# A nanobody interface on a Crateriforma DUF3553 domain-containing protein

The surface covered by the nanobody on its target, a DUF3553 domain-containing protein from Crateriforma, consisted of strands and neighbouring loops bearing arginines, threonines and aliphatic side chains. All structures and binding outcomes described here were computed predictions, not measurements.

Target sequence: MNSHVAPRHFSVGDRLVDPERPKWGTGVVVRDSSAARSPTVGQRLDVEWEHRGLTTVLTATRNLKPLDA

Starting nanobody (VHH): QVQLVESGGGSVQAGGSLRLSCAASGSISSFALMGWYRQAPGKQRELVAAILSNGNTYYADFVKGRFTISRDNAKNTVYLQMNSLKPEDTAVYYCKAEREGWGSDLGYYEYWGQGTQVTVSS

Backbone model:
Amino acid sequence: MNSHVAPRHFSVGDRLVDPERPKWGTGVVVRDSSAARSPTVGQRLDVEWEHRGLTTVLTATRNLKPLDA
Amino acid sequence: QVQLVESGGGSVQAGGSLRLSCAASGSISSFALMGWYRQAPGKQRELVAAILSNGNTYYADFVKGRFTISRDNAKNTVYLQMNSLKPEDTAVYYCKAEREGWGSDLGYYEYWGQGTQVTVSS
Repeated sequence: MNSHVAPRHFSVGDRLVDPERPKWGTGVVVRDSSAARSPTVGQRLDVEWEHRGLTTVLTATRNLKPLDA
Repeated sequence: QVQLVESGGGSVQAGGSLRLSCAASGSISSFALMGWYRQAPGKQRELVAAILSNGNTYYADFVKGRFTISRDNAKNTVYLQMNSLKPEDTAVYYCKAEREGWGSDLGYYEYWGQGTQVTVSS
């Protein structure tokens, strides 16, 4: 039976990294569009990455980690 | 343009089973999420089950243990096996796919099927 633990929640302005994509560097959440669309699993986030640019990601599919600094 | 086509709906008696299929016109490995939603008359559309690109599955609390979502990437198809059906499962079931944007494309893409009716009579 798969776990139903909810993905970690992030807010606009949060800094984060994707450990599976270390070359992207630090990301900053610029928008959370989850509430503007049909229900989904987790959040839909627009993240600006230091070395990748702007991407839209689904938090349920990525192991995003907040920065503690 | 992605098209999703549901099939497998119909009428069954309570306790019965149905298997819904959602065939996609493109590769389903490119979607972050594929899932099944349902809407009964007078109610909001609600998530039933989802399968994510990383293989994880999610189920709404009301379907825990009775339904199983799976996918076949070679056939570009997602399935919902529905067992132990109850009259309250009666609804139109919709397939949805979600795809993340990339680069300068800030888009987040949702694709919906036309729906398939499931009717469970006592």

Each variant was built from and compared with the best design to that point, termed the baseline. Numbering runs sequentially along each chain and follows no antibody scheme. Target residues are labelled as such, and all others belong to the binder.

## CDR3 and CDR2

The binder with tryptophan in place of Tyr108, in CDR3, was predicted to be a weaker hit than the starting design. Neither could be placed reliably on the target, so no contact explained the difference, and tyrosine was retained.

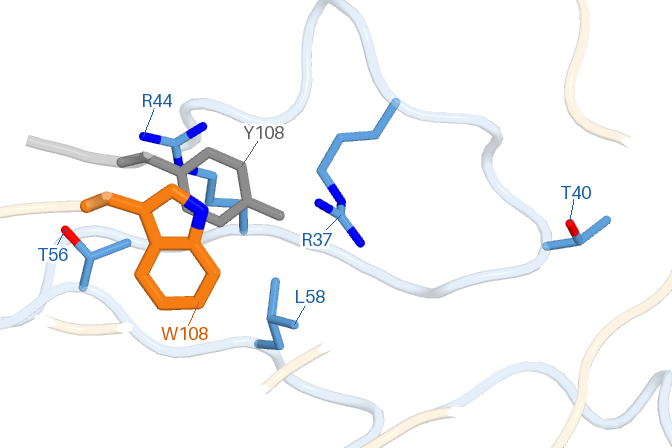
Tryptophan (orange) in place of Tyr108 (gray), with target Arg37, Arg44, Thr56 and Leu58 in blue. Throughout, dashed lines are the polar contacts of just the one model drawn; only those that persist from model to model count as bonds in the text.

For the variant with threonine in place of Leu52 and arginine in place of Tyr58, both in CDR2, and leucine in place of Trp102 in CDR3, predicted affinity was higher. A defined complex emerged, in which Thr52 rested against target Thr61, Arg58 lay along target Pro7 and Thr40, and Leu102 grazed target Arg52. This comparison could not divide the credit, and all three changes entered the new baseline.

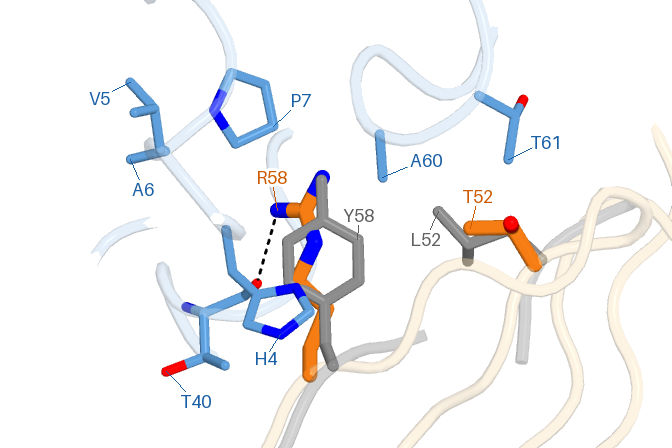
Arginine in place of Tyr58 and threonine in place of Leu52, with target Pro7, Thr40, Ala60 and Thr61.

Combining methionine in place of Leu33 (CDR1), tyrosine in place of Thr57 (CDR2) and alanine in place of Leu106 (CDR3) was computed to be detrimental. In the baseline, Leu33 touched target Val41, the Thr57 backbone hydrogen-bonded to target His4, and Leu106 packed against target Leu54 while its backbone bonded to target Thr56. The variant had no dependable placement, and no single change could be blamed.

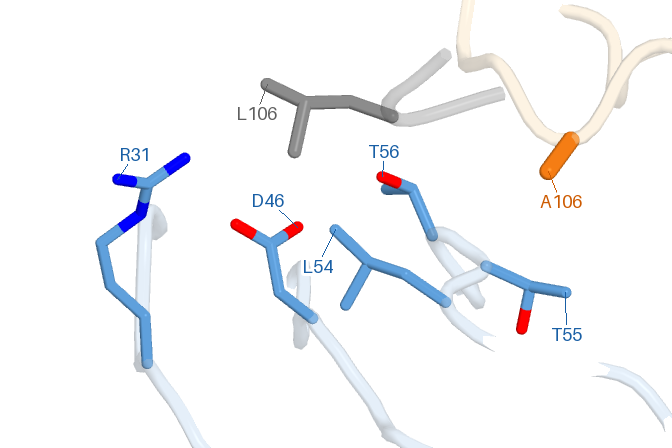
Alanine in place of Leu106, overlaid on the baseline pose, with target Leu54, Thr55 and Thr56.

Phenylalanine in place of Tyr108 yielded a binder predicted to hold the target more loosely. The ring still lay against target Arg44, Thr56 and Leu58, but the hydrogen bond to target Arg44 disappeared with the hydroxyl. That bond therefore seemed useful, although contacts also shifted elsewhere, including the loss of Ala32 packing against target Thr61.

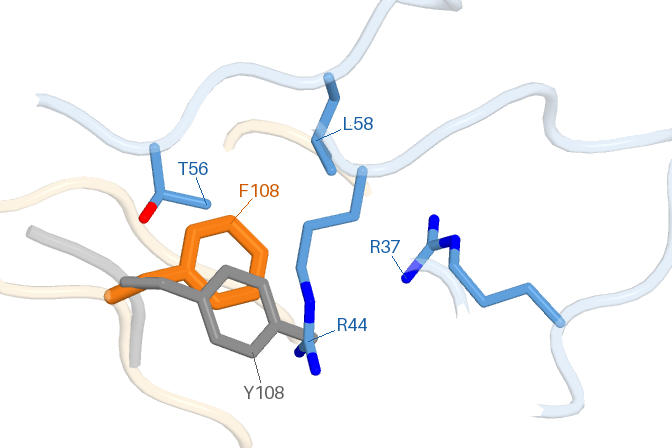
Phenylalanine in place of Tyr108, with target Arg37, Arg44, Thr56 and Leu58.

With leucine in place of Ala32 (CDR1), leucine in place of Thr52 and threonine in place of Leu106, the predicted binding outlook was strongly negative. Ala32 and Thr52 had both abutted target Thr61, and Leu106 had covered target Leu54. No reliable complex remained. Crowding around target Thr61 was a plausible cause, though the changes were not separated here.

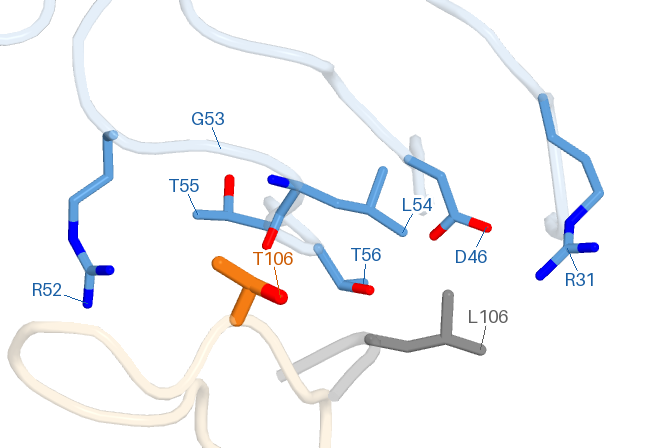
Threonine in place of Leu106, overlaid on the baseline pose, with target Arg52, Leu54 and Thr56.

The binder with glutamate in place of Gly107, in CDR3, was modelled as a hit comparable to the baseline. Glycine had only brushed target Thr56, and glutamate found no consistent partner. Nearby, Glu100 exchanged a salt bridge with target Arg21 for one with target Arg62 and gained a hydrogen bond to target Thr61. Leu33 reached target Leu58, while Ala32 and Tyr108 lost some packing. These shifts may have cancelled, and the change was not kept.

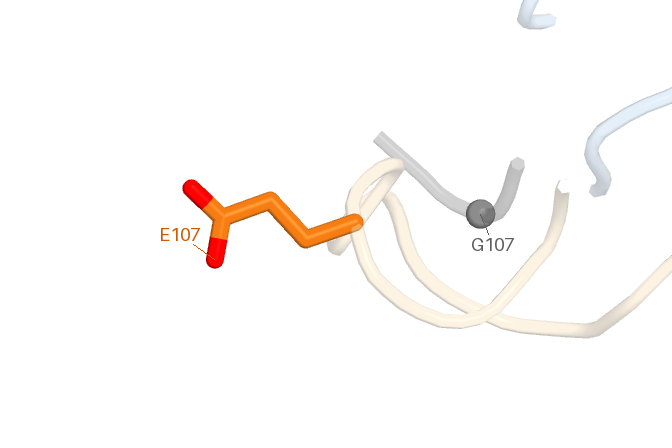
Glutamate in place of Gly107, with the baseline overlaid on the variant's pose and no target residue near enough to draw.

## Leu33 in CDR1

With phenylalanine in place of Leu33, predicted affinity was far lower than the baseline's. Leucine had packed against target Val41, whereas the variant could not be positioned with confidence. A rigid aromatic ring may have been too bulky for this site despite being hydrophobic.

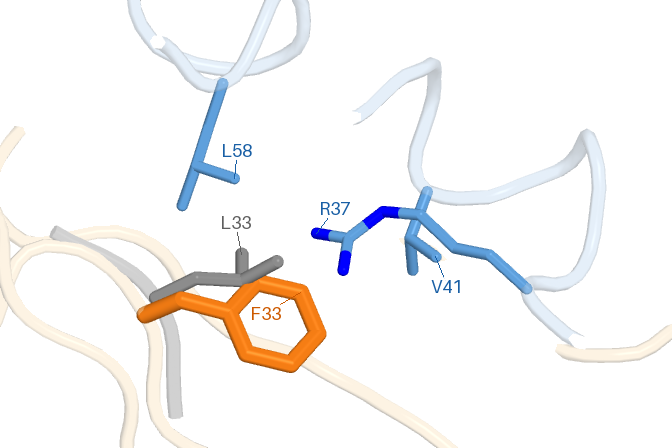
Phenylalanine in place of Leu33, overlaid on the baseline pose, with target Arg37, Val41 and Leu58.

The computed verdict on arginine in place of Leu33 was strongly detrimental, and the binding geometry again became uncertain. Arginine would have brought a long, charged side chain to the nonpolar contact with target Val41, close to target Arg37. Together, the two single changes suggested a need for a moderately sized aliphatic residue.

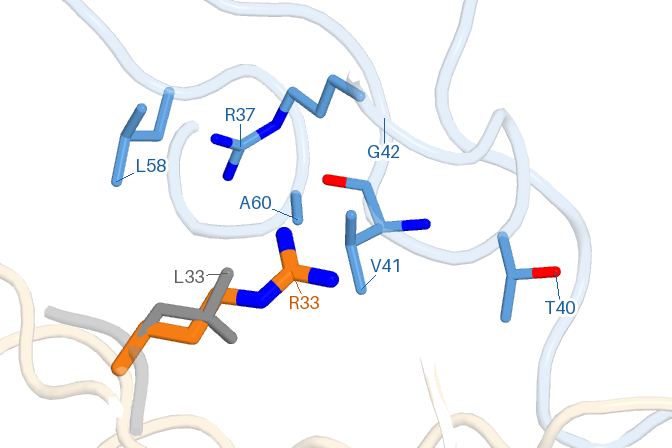
Arginine in place of Leu33, overlaid on the baseline pose, with target Arg37, Val41 and Leu58.

## CDR3 and its neighbouring loops

Glutamine in place of Gly103, in CDR3, yielded a binder predicted to be about equivalent to the baseline. A glancing contact with target Arg52 gave way to equally marginal ones with target Leu54 and Thr55. The added side chain apparently contributed little, and glycine stayed.

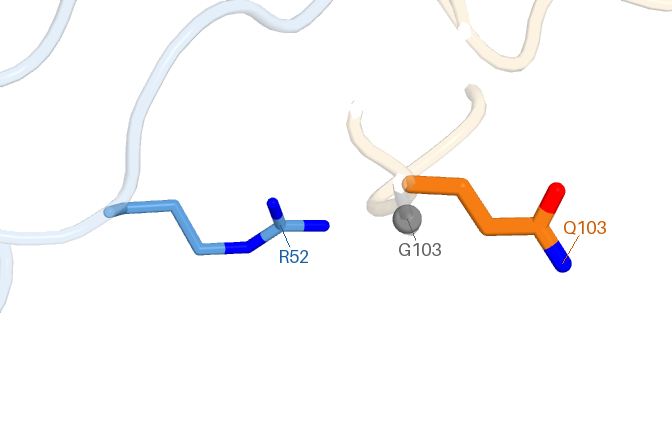
Glutamine in place of Gly103, with target Arg52.

For leucine in place of Ala32, serine in place of Gly103 and leucine in place of Tyr108, the modelled binding outlook was negative. Leu32 still met target Thr61 and Ser103 packed against target Leu54, but Leu108 kept none of the tyrosine's contacts with target Arg44, Thr56 and Leu58. Leu33 also parted from target Val41. These losses may have outweighed new contacts made by Glu100 and Gly101.

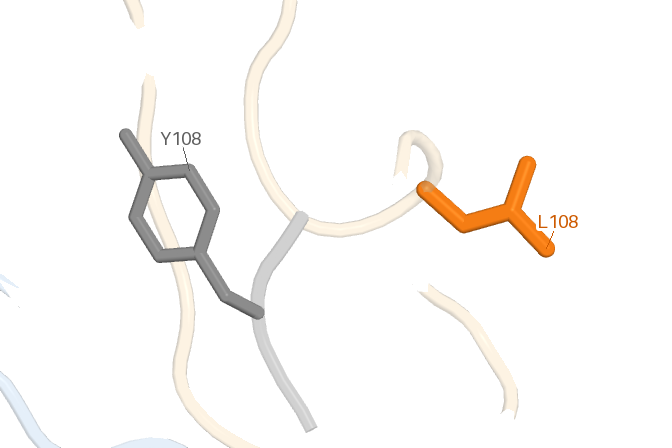
Leucine in place of Tyr108, with the baseline overlaid on the variant's pose and no target residue near enough to draw.

The binder with glycine in place of Leu33, glutamate in place of Lys96 (CDR3) and arginine in place of Tyr108 was a far weaker predicted hit. Lys96 had sat near the like charge of target Arg37, so an acid might have suited that position. However, the variant also removed the side chain touching target Val41 and put a positive charge where tyrosine had met target Arg44. It had no trustworthy pose, and the effect of Glu96 alone remained unknown.

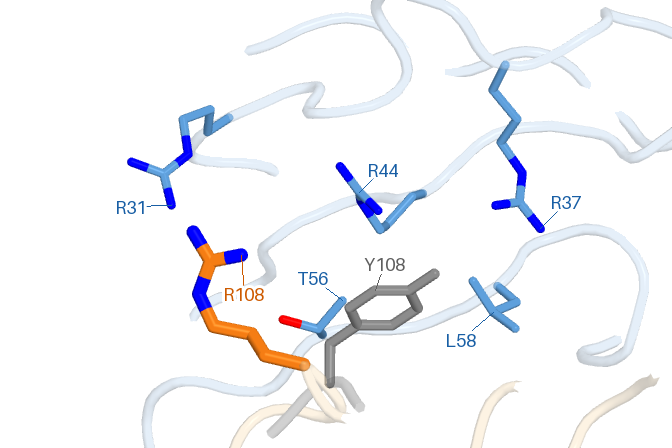
Arginine in place of Tyr108, overlaid on the baseline pose, with target Arg37, Arg44, Thr56 and Leu58.

For valine in place of Tyr59 (CDR2), proline in place of Leu102 and leucine in place of Tyr108, computed affinity was far lower. Tyr59 and Leu102 had only skimmed target Thr40 and Arg52, respectively, whereas Tyr108 had been closely engaged. The complex became ill-defined, perhaps through loss of the Tyr108 contacts, although the other changes could have altered loop shape.

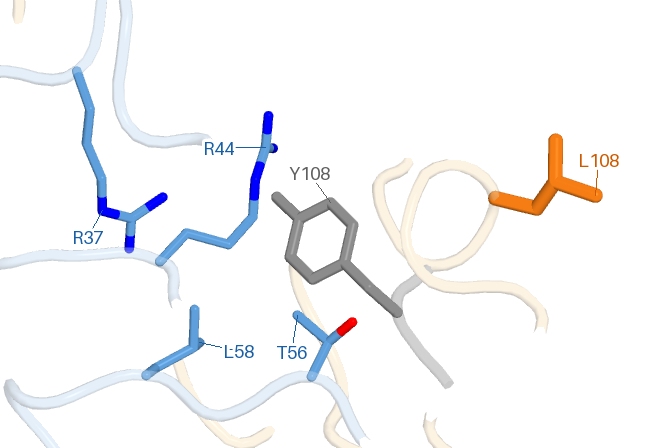
Leucine in place of Tyr108, overlaid on the baseline pose, with target Arg44, Thr56 and Leu58.

## Thr52 in CDR2

Leucine in place of Thr52, a return to the starting residue, was predicted to be strongly detrimental. Threonine had fitted against target Thr61, and this reversal alone left the binder without a reliable placement. It thus singled out Thr52 as an important part of the earlier triple change, probably because a small, partly polar side chain fitted where leucine could not.

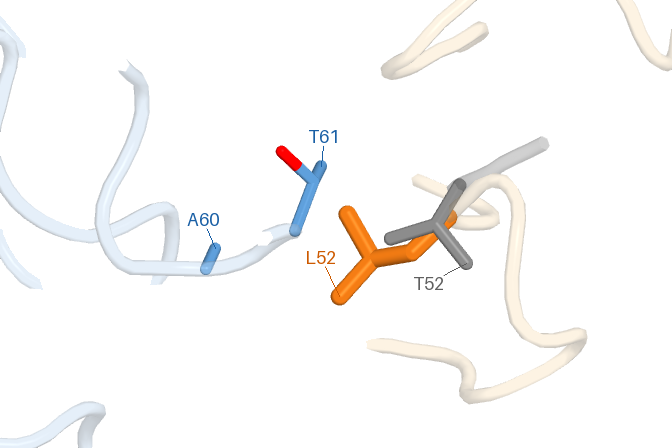
Leucine in place of Thr52, with target Ala60 and Thr61.

## The target strand around Thr56 and the adjoining loops

Asparagine in place of Leu106 yielded a tighter predicted binder. Leucine had offered packing against target Leu54 and a backbone hydrogen bond to target Thr56. Asparagine preserved both, added packing against target Thr55, and hydrogen-bonded to target Arg52 and the backbone of target Leu54. Its amide appeared to suit the polar groups along this strand. Elsewhere, the Glu100 salt bridge moved from target Arg21 to target Arg62, and Thr57 lost its bond to target His4. Asn106 joined the baseline.

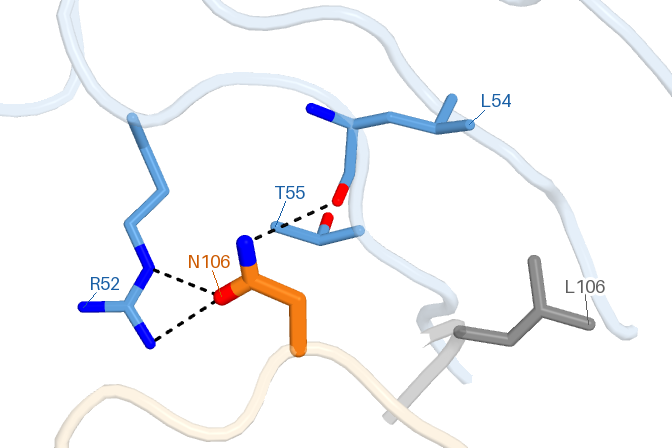
Asparagine in place of Leu106, with the earlier binder overlaid on the variant's pose beside target Arg52, Leu54 and Thr55.

With threonine in place of Ala32, histidine in place of Arg58 and tryptophan in place of Glu98 (CDR3), the computed binding outlook was strongly negative. Ala32 had touched target Thr61, Arg58 had bonded to the backbone of target Val5 while lying against target Pro7 and Thr40, and Glu98 had formed a salt bridge with target Arg37. No dependable pose survived. Loss of the charge pair or of arginine's reach could have contributed.

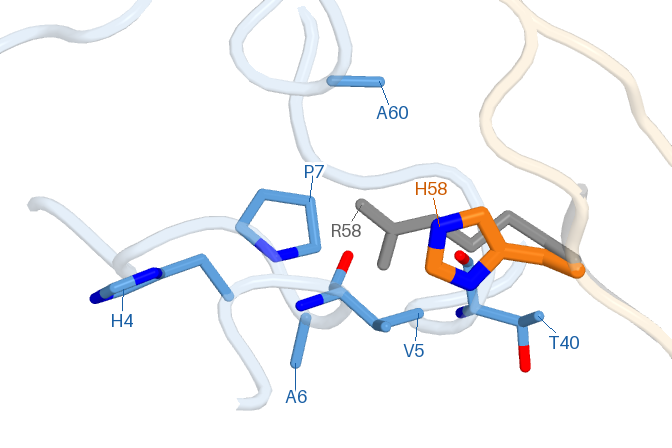
Histidine in place of Arg58, overlaid on the baseline pose, with target Val5, Pro7 and Thr40.

The binder with proline in place of Gly107 was predicted to be a far stronger hit and became the baseline. Glycine had lightly touched target Thr56, and proline made no persistent contact. Leu33 and Glu100 gained packing against target Leu58, and Glu100 hydrogen-bonded to target Thr61. Meanwhile, Gly103 and Asn106 lost their hydrogen bonds to target Arg52, and Asn106 also lost its bond to the backbone of target Leu54.

Contacts alone did not explain the gain, since glutamate at position 107 had produced some of the same ones in an earlier baseline without benefit. Proline restricts the backbone as neither glycine nor glutamate does, and may have held CDR3 in a favorable shape.

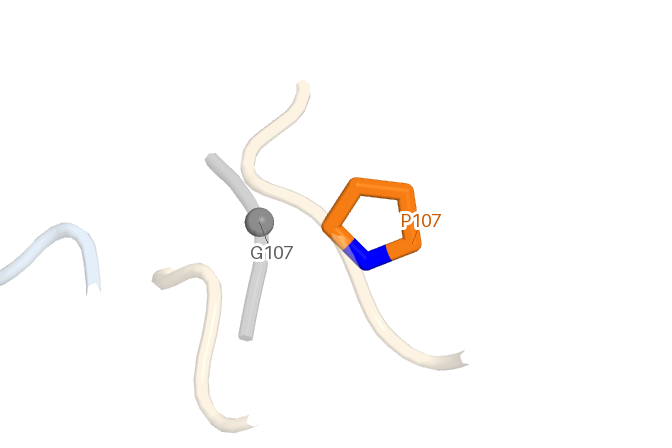
Proline in place of Gly107, with no target residue near enough to draw.

With leucine in place of Ala32 as the only change, predicted affinity was lower. Both residues packed against target Thr61, so the contacts offered no clear explanation. The extra bulk found no new partner and may have been awkward to accommodate, consistent with the decline of every variant that enlarged this residue.

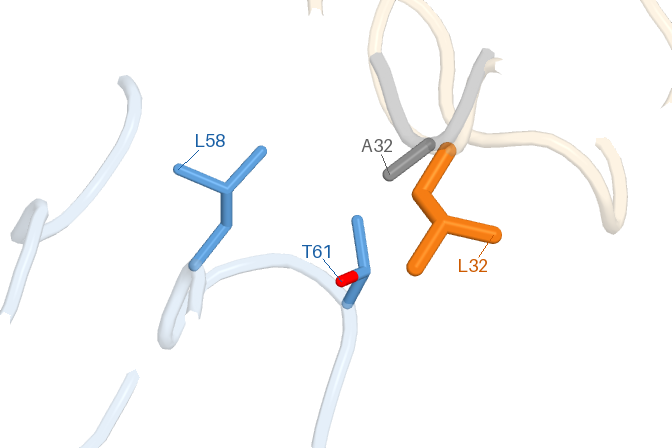
Leucine in place of Ala32, with target Leu58 and Thr61.

The modelled verdict on phenylalanine in place of Arg58, aspartate in place of Gly101 (CDR3) and phenylalanine in place of Tyr108 was strongly detrimental. Phe58 lay against target Pro7, Thr40, Val41 and Ala60 but lacked arginine's hydrogen bonds to the backbone of target Val5 and Thr40. Asp101 kept the backbone pairing with target Thr56. Phe108 made no stable contact, and Glu110 lost its salt bridge with target Arg44. New contacts from Arg99, Leu102 and Tyr109 apparently did not offset these polar losses, though no change was isolated.

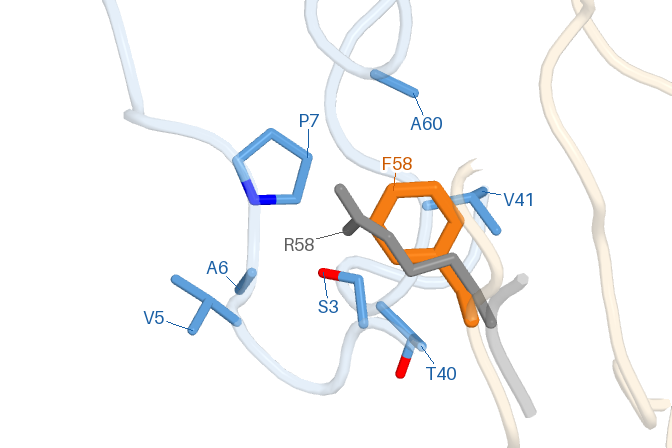
Phenylalanine in place of Arg58, with target Val5, Pro7, Thr40, Val41 and Ala60.

Histidine in place of Gly101 yielded a looser predicted binder and was not kept. The backbone-to-backbone hydrogen bond with target Thr56 persisted, leaving the decline unexplained by contacts. Glycine may have allowed a closer approach or a backbone conformation less accessible to larger residues.

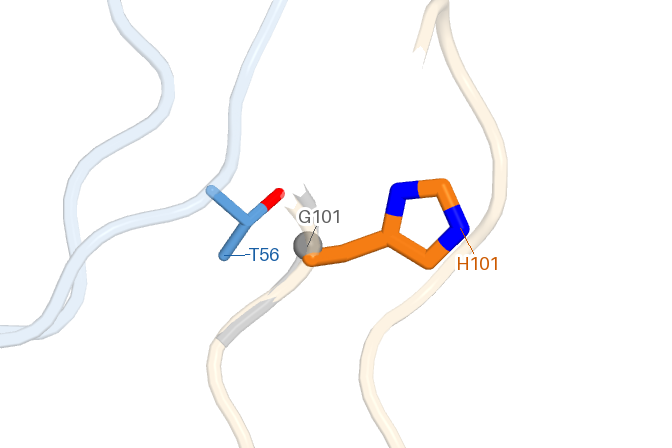
Histidine in place of Gly101, with target Thr56.

## The complete interface

The best design overall carried threonine in place of Leu52, arginine in place of Tyr58, leucine in place of Trp102, asparagine in place of Leu106 and proline in place of Gly107. It was predicted to bind far better than the starting nanobody, through a confidently modelled interface.

Final nanobody: QVQLVESGGGSVQAGGSLRLSCAASGSISSFALMGWYRQAPGKQRELVAAITSNGNTRYADFVKGRFTISRDNAKNTVYLQMNSLKPEDTAVYYCKAEREGLGSDNPYYEYWGQGTQVTVSS

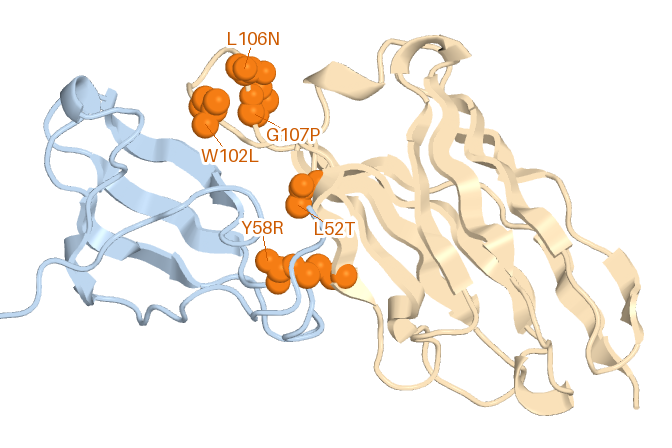
The whole final complex, with the target in pale blue, the binder in pale orange and side chains differing from the start as orange spheres.

In CDR1 and CDR2, the predictions favored small residues, Ala32 and Thr52, around target Thr61, and the aliphatic Leu33 against target Val41 and Leu58. Arg58 supplied a long hydrogen-bond donor to the backbone of target Val5 and Thr40, although it was never changed alone. Framework Leu47, which went untested, added packing against target Ser38, Thr40 and Val41.

In CDR3, the favored design met target Arg37, Arg62 and Arg44 with the acids Glu98, Glu100 and Glu110, respectively, though these pairs were not tested individually. Single changes supported tyrosine at position 108, offering both ring and hydroxyl to target Arg44, and glycine at position 101, paired with the backbone of target Thr56. Proline was strongly favored at position 107, presumably for loop shape. Asparagine was preferred to leucine at position 106 when introduced, although its new hydrogen bonds did not persist in the final complex.

The predictions disfavored added bulk at positions 32, 52 and 101, an aromatic or positively charged residue at position 33, and every variant that replaced Tyr108. Overall, they favored a binder that fitted compact side chains against the target's loops, gave its arginines acidic or hydrogen-bonding partners, and laid a restrained CDR3 along its strand.